The target is an anti-sigma factor antagonist from Streptomycetaceae. Its binding site is a largely helical surface, where nonpolar side chains lie among serines, arginines and a few loop residues.

Target sequence: MNLDDLPPDDVDHTSFSARPCVVRTALEADLGGVVSVHGDMDMTAAPAFRQAVDRLVDEGARSLRIDLSGVPFIDSSGLGSLVYGYRRLRDRDGNIVVCGVGPQPARVLRITHLDRILSVEPAGVLRNR

Starting design, a 65-residue minibinder: PNVMEPETAPGWVAAMKRIIERVKKNPDDSQSVRVLLSAVKNFKQYFTPEEIELAKRLKKALEAQ

Folding the sequences together gives this model.
């Protein structure tokens, strides 16, 4: 009924989920950056994700590991933030690895062929079982 | 072209074209439809009128589920 109005796109995934999305970072001694995302990777999470990538790169990260094990759903904004991270590292001759990919993000990455641009670890899906 | 904006990056644009092809072939793939709907809502200028109409139709079908 009111899906063309203001509320539909930003609220209706689940009422009991851990929202908003939480993005955590770590920079390891070998200058490997880790970004861990918990919650839906959508329009509300994308700015925080990009800011986390920027911070790690500015602090000297030479590679990024993106842990999506807490991400049940990724949309077009979330995909854009992954592309942003890829471009930030590519511009510095660095690499990005995506791990912990659940069923929905894995399918979307495959359909979009972004799994051919991003190095996606297959073992993370099996370990979650 | 604004290479700093992820929504104009060639990889993202190509990804959205593939999502559109997927939902045309599999309109019952609600997860792919939701990805398309978010893209059209937030980045409408990168889609043709035909793609926008497709998204509106798929949105109504998803609501009926």
């Amino acid at each position: 009924m009111n899906l063309d109005d203001l509320p539909p796109d930003d609220v209706d995934h689940t009422s009991f989920s851990a929202r908003p999305c939480v993005v955590r970072t770590a920079l390891e001694a070998d200058l490997g950056g880790v970004v861990s995302v918990h919650g839906d990777m959508d329009m509300t999470a994308a700015p925080a994700f990009r800011q986390a990538v920027d911070r790690l790169v500015d602090e000297g990260a030479r590679s990024l590991r993106i842990d999506l094990s807490g991400v049940p759903f990724i949309d077009s904004s979330g995909l854009g933030s992954l592309v942003y991270g890829y471009r930030r590292l590519r511009d510095r001759d660095g690499n990005i690895v995506v791990c912990g990919v659940g069923p929905q993000p894995a399918r979307v990455l495959r359909i979009t062929h972004l799994d051919r641009i991003l190095s996606v670890e297959p073992a993370g899906v099996l370990r979650n079982r | 072209p604004n290479v700093m904006e992820p929504e104009t990056a060639p990889g993202w644009v190509a990804a959205m074209k593939r999502i559109i092809e997927r939902v045309k072939k599999n309109p019952d793939d609600s997860q792919s439809v939701r990805v398309l709907l978010s893209a059209v809502k937030n980045f409408k200028q990168y889609f043709t009128p035909e793609e926008i109409e497709l998204a509106k139709r798929l949105k109504k079908a998803l609501e009926a589920q």

The binder's first helix runs past target S76, L79, G80 and the stretch from I111 to L114. Its second helix meets target M43, F73, D75, S76, Q104, R107 and V108. All structures and binding outcomes here are predicted rather than measured. Each variant is made from the current lead and compared with it, and its edits are kept only if it comes out ahead.

## Variant 1: R34F

With R34F, predicted affinity decreases. Binder R34, on the second helix, rests against target F73. Phenylalanine could in principle pair with that ring, but the variant cannot be placed reliably on the target. Arginine's flexibility or charge may suit this spot better.

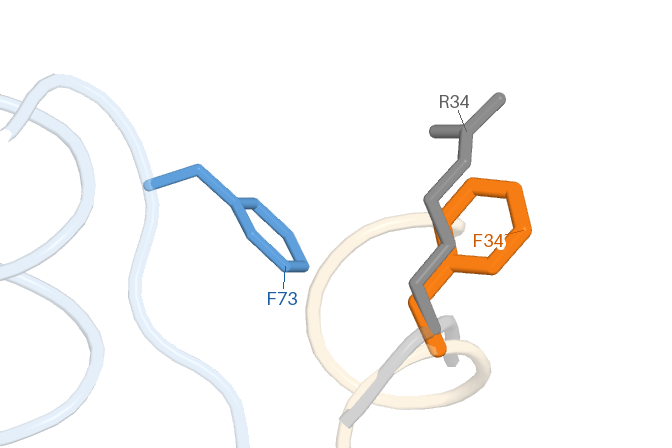
R34F beside target F73, with the old side chain in gray, the new one in orange and the target's residues in blue. Throughout, dashed lines are the polar contacts of just the one model drawn; the text follows the consensus of the predictions, so the two can differ.

## Variant 2: R22K+F43Y

R22K+F43Y leaves predicted affinity about the same. On the first helix, lysine keeps the arginine's contact with target I111 but lies near the like charge of target R107. In a binder loop, F43 only grazes target S76 and S77, whereas tyrosine hydrogen-bonds to S77. The two effects may cancel, or both may be small.

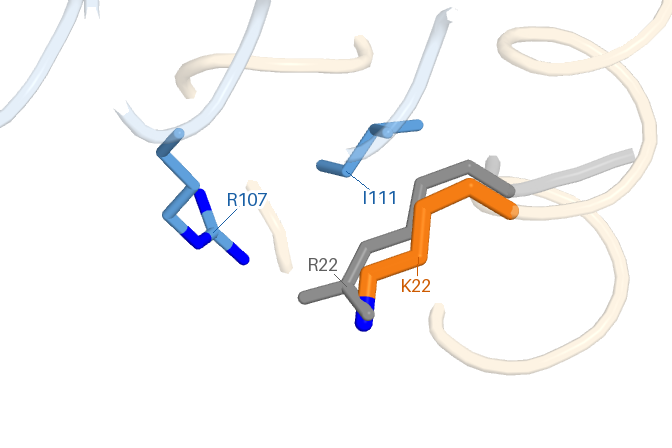
R22K with target R107 and I111.

## Variant 3: A15L

A15L is disfavored by the calculation. Binder A15, on the first helix, sits against target T112 and L114, and with leucine no dependable binding mode emerges. Although the surroundings are largely nonpolar, there is probably room for little more than a methyl group.

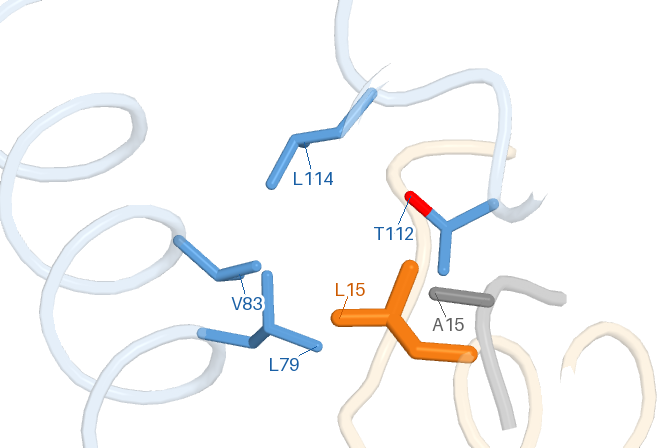
A15L among target L79, V83, T112 and L114.

## Variant 4: A15H+R18S

A15H+R18S comes out far behind in the prediction. Binder R18, one turn from A15, lies against target T112 and H113, hydrogen-bonding to H113 and the T112 backbone. The variant's placement is uncertain. Histidine may crowd the alanine's site and serine may fall short of the arginine's partners, but the effects are not separated.

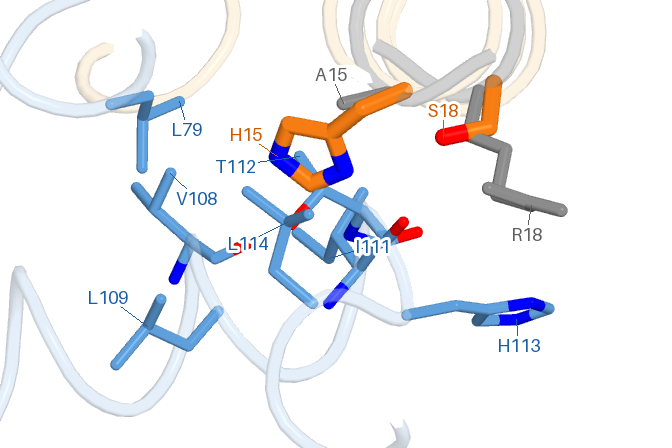
A15H+R18S laid onto the earlier design's pose, near target T112, H113 and L114.

## Variant 5: R18M+D29E

Predicted affinity decreases sharply with R18M+D29E. Methionine cannot reproduce the hydrogen bonds of binder R18 to target T112 and H113. Binder D29, in the loop between the first two helices, forms a salt bridge with target R107, and glutamate carries the same charge one carbon farther out. With no trustworthy model of the complex, this pair alone cannot show which edit does the harm.

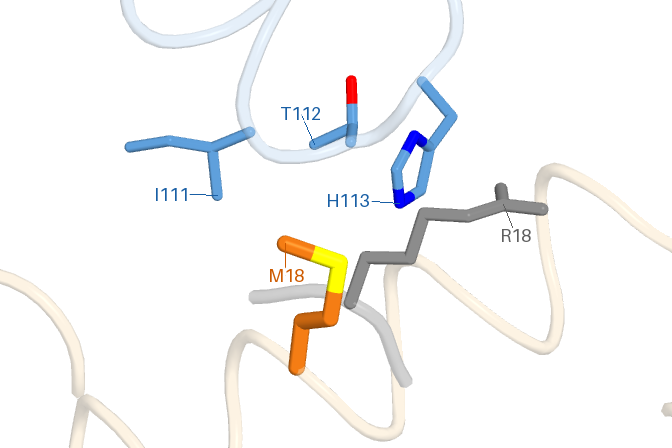
R18M beside target I111, T112 and H113.

## Variant 6: P6S+V35H

The calculation strongly disfavors P6S+V35H. Binder P6, in the opening loop, touches target R50 and G80, while V35 on the second helix fits against target D75, S76 and V108. The variant finds no convincing position. Burying a polar ring in place of valine is a plausible cost, though losing the rigid proline may also matter.

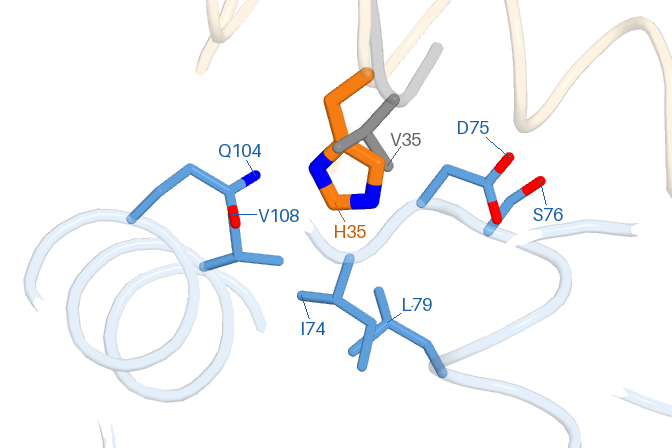
V35H laid onto the earlier design's pose, among target D75, S76, L79 and V108.

## Variant 7: R18M+A39G

R18M+A39G comes out ahead in the prediction and becomes the current lead. Binder M18 stays against target T112 and H113 without the arginine's hydrogen bonds. On the second helix, G39 keeps the alanine's backbone hydrogen bond to target S76, and binder F43 gains contact with target S77.

Removing a methyl group may let the helix settle more closely, although neither edit is tested alone. Since methionine is acceptable here, D29E becomes the likelier source of the loss in variant 5.

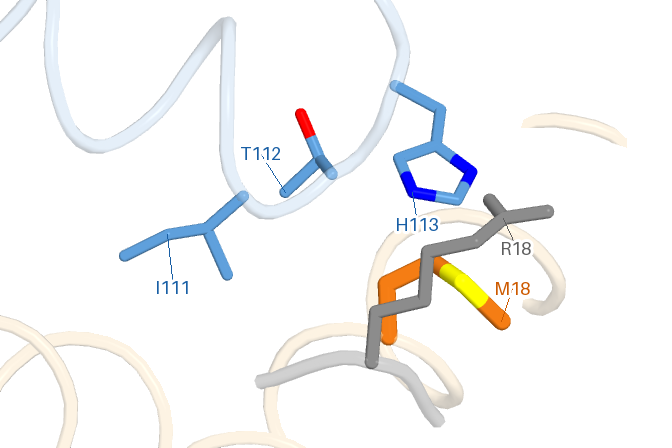
R18M with target I111, T112 and H113.

## Variant 8: D29R+S32D

D29R+S32D brings a large decrease in predicted affinity. The first edit replaces the salt-bridge partner of target R107 with another positive charge. The second puts an acid on the second helix, where serine only brushes target R107 and I111. Charge repulsion is a reasonable explanation, but the modelled complex is too uncertain to confirm it.

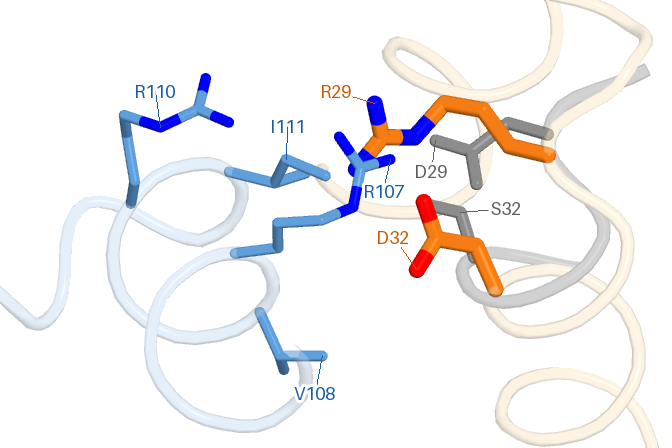
D29R+S32D laid onto the earlier design's pose, near target R107 and I111.

## Variant 9: W12F+A15L

W12F+A15L falls far behind the current lead in the prediction. In the starting design, W12 on the first helix covers target S76, L79 and G80 and hydrogen-bonds to the S76 backbone. Phenylalanine is smaller and has no side-chain donor, and the variant lacks a reliable placement. Because A15L is already disfavored alone, the tryptophan's share of the loss is unclear.

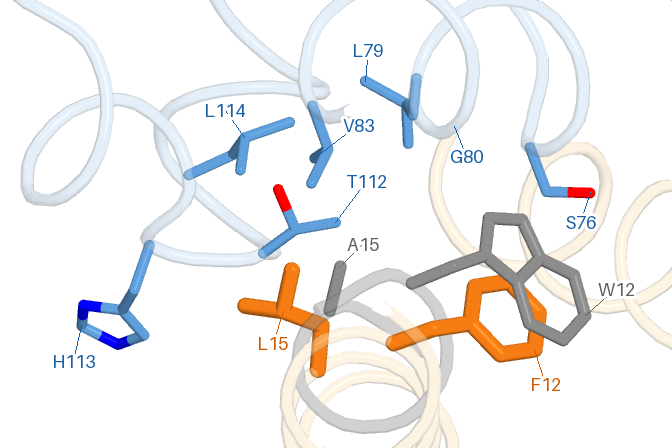
W12F+A15L with target S76, L79, G80, T112 and L114.

## Variant 10: E5N

Predicted affinity is essentially unchanged by E5N. Binder E5, in the opening loop, forms a salt bridge with target R50 and leans on target Y84. Asparagine retains only a glancing contact with Y84, and binder E7 now lies near the like-charged target D91. The salt bridge seems to contribute little, perhaps because water competes for both charges.

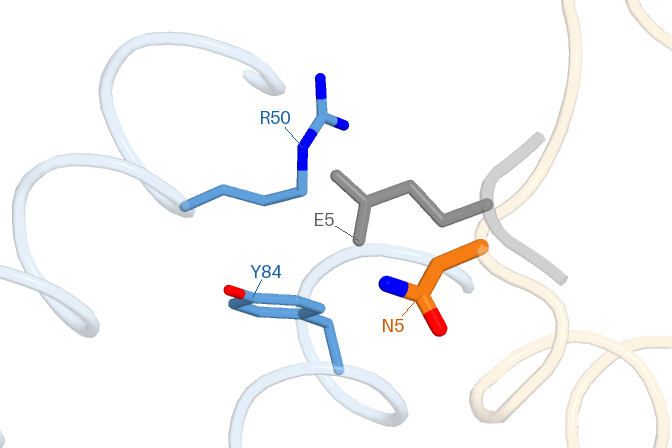
E5N beside target R50 and Y84.

## Variant 11: M16S+M18H

M16S+M18H is heavily disfavored by the calculation. Both methionines belong to the binder's first helix, with M16 against target S76 and M18 against target T112 and H113. Exchanging them for shorter, more polar residues probably sacrifices packing, though the new contacts cannot be modelled with confidence.

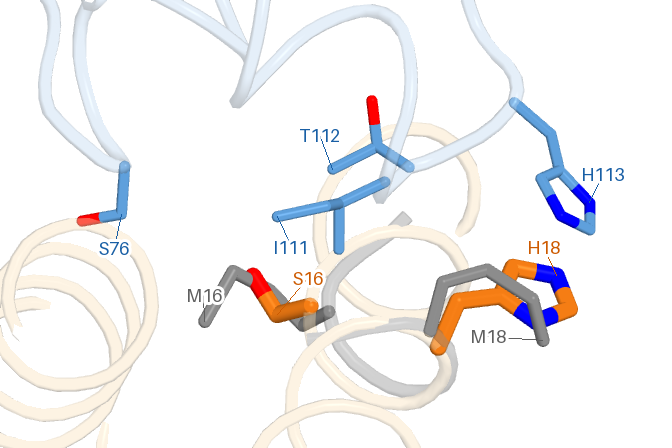
M16S+M18H laid onto the earlier design's pose, with target S76, I111, T112 and H113.

## Variant 12: K44P

With K44P, predicted affinity increases greatly, and this variant becomes the current lead. Neither lysine nor proline makes a lasting contact with the target from this loop after the second helix. Binder W12 even loses contact with target L79, as does binder F43 with target S77, so the contacts do not explain the gain. Proline restricts the backbone and may hold the loop in a suitable shape.

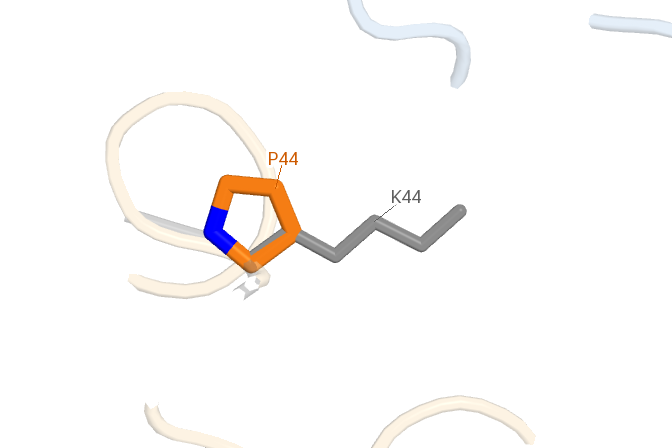
K44P with the old binder laid onto the new pose and no target residue close enough to be drawn.

## Variant 13: S32A+V35A

The prediction puts S32A+V35A far behind. Binder S32 has only faint contact with target R107 and I111, whereas V35 sits against target D75, S76 and V108. No clear binding mode emerges. A gap left by trimming the valine is the likelier cause, but the serine edit cannot be excluded.

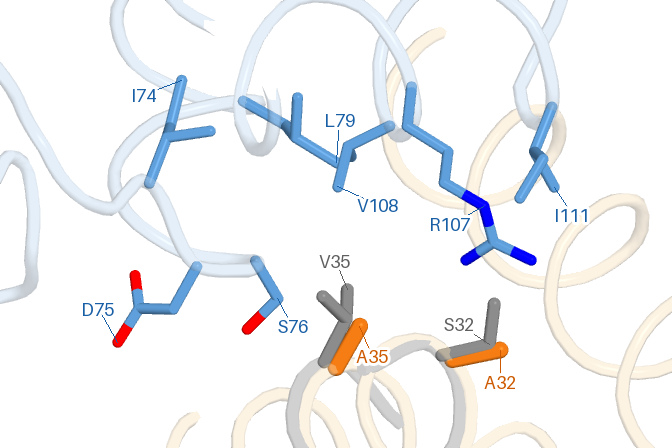
S32A+V35A laid onto the earlier design's pose, near target D75, S76, R107, V108 and I111.

## Variant 14: N2S+A15L

Predicted affinity decreases steeply with N2S+A15L. In the binder's opening loop, serine gives up the asparagine's contact with target M43. Binder L15 still meets target T112 and L114, but the whole binder shifts: its Q31 and F43 gain packing with target R107 and S77, respectively, while its V35 leaves target S76. This fits the idea that leucine is too large for position 15, although N2S may contribute.

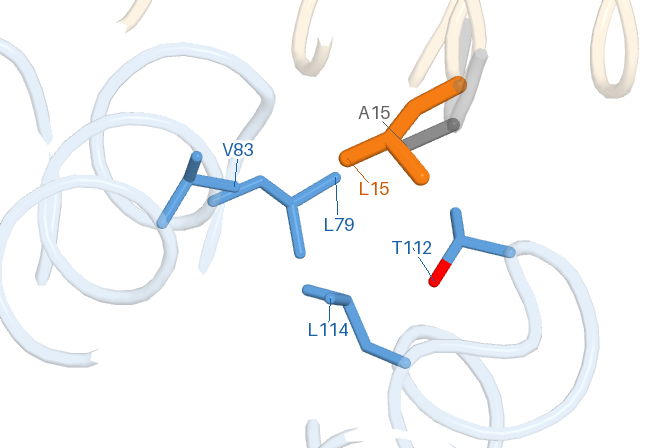
A15L with target L79, V83, T112 and L114.

## Variant 15: G11I+M18R

G11I+M18R is favored by the calculation, and both edits pass into the current lead. On the first helix, G11 scarcely reaches target V83, whereas isoleucine lies against target V83, Y86, R87 and I117. The restored binder R18 keeps contact with target T112 and H113 and regains a hydrogen bond to H113. Covering a largely nonpolar patch and adding a polar bond could both help, and neither is isolated.

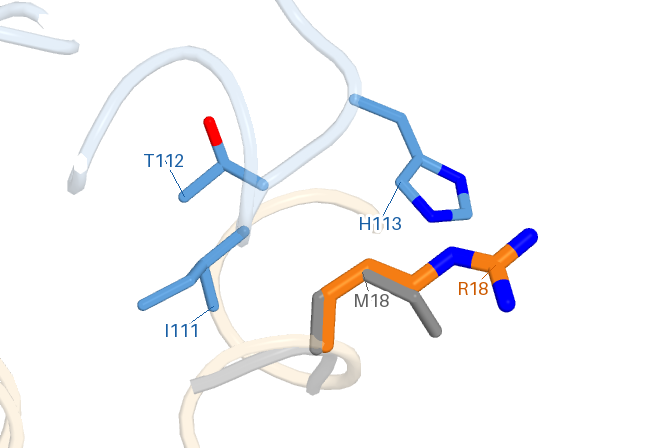
M18R beside target I111, T112 and H113.

## Variant 16: G39L

G39L causes a large decrease in predicted affinity. The backbone of binder G39 comes close enough to hydrogen-bond with target S76, and with leucine the binder cannot be positioned reliably. Alanine and glycine both allow this bond, which suggests that a bulky side chain obstructs the approach.

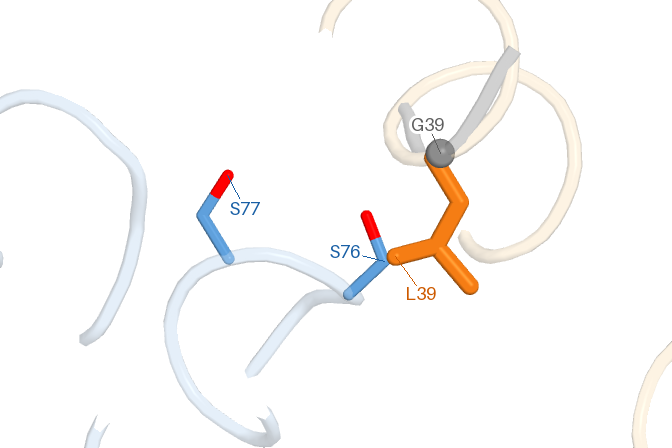
G39L laid onto the earlier design's pose, beside target S76 and S77.

## Variant 17: N2K+N42D

N2K+N42D comes out about level in the prediction. Both binder positions keep their contact with target M43, and D42 on the second helix adds a hydrogen bond to target S77. The cost of stripping water from the acid may offset that bond.

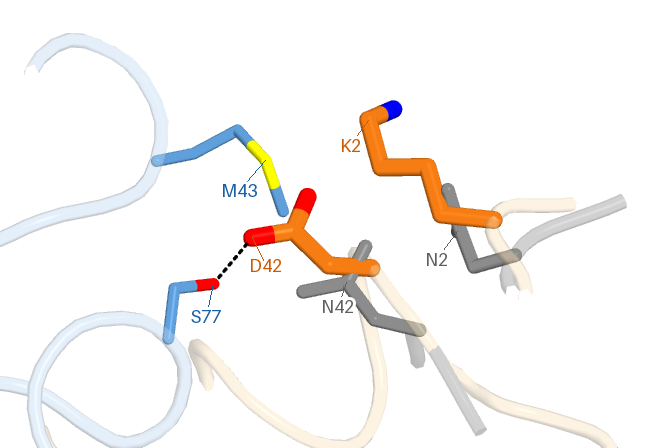
N2K+N42D with target M43 and S77.

## Variant 18: V35L

V35L makes little difference to predicted affinity and is not kept. Leucine preserves the valine's contacts with target D75, S76 and V108 and also reaches L79. Binder W12 regains target L79, binder I19 meets target I111, and binder Q31 hydrogen-bonds to target R107. The site appears to accept a larger aliphatic residue, but valine may already fill it adequately.

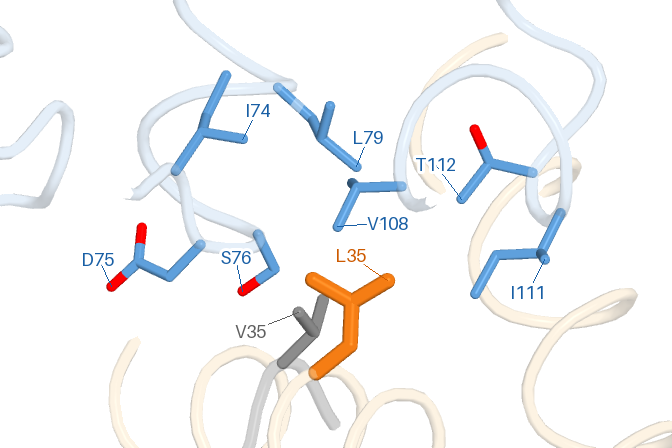
V35L among target D75, S76, L79 and V108.

## The overall best design

Variant 15 is the best design, differing from the start by G11I+A39G+K44P. Its predicted affinity is far higher than the starting design's, and its interface is modelled with confidence.

Final sequence: PNVMEPETAPIWVAAMKRIIERVKKNPDDSQSVRVLLSGVKNFPQYFTPEEIELAKRLKKALEAQ

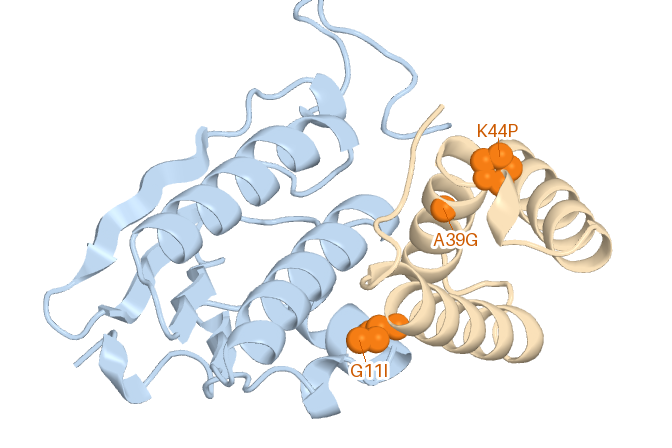
The whole final complex, with the target in pale blue, the binder in pale orange and the side chains that differ from the start as orange spheres.

## What the target wants from a binder

The predictions favor two helices fitted closely around target S76 and the neighboring nonpolar surface. On the first, they favor isoleucine at 11 against target V83, Y86, R87 and I117, tryptophan at 12 bonded to the target S76 backbone, and a small alanine at 15. Long side chains are preferred at 16 and 18, with arginine or methionine at 18 lying along target T112 and H113.

On the second helix, the preference is for valine or leucine at 35 and very little bulk at 39, beside the unvaried binder S38 that also hydrogen-bonds to target S76. In the binder's loops, the calculation favors aspartate at 29 opposite target R107 and proline at 44, away from direct contact.

The predictions argue most directly against bulk at binder positions 15 and 39 and phenylalanine at 34. Paired edits also caution against replacing binder W12, M16 or D29, or making position 35 small or polar. Variants that add a hydrogen bond to target S77 bring no predicted gain.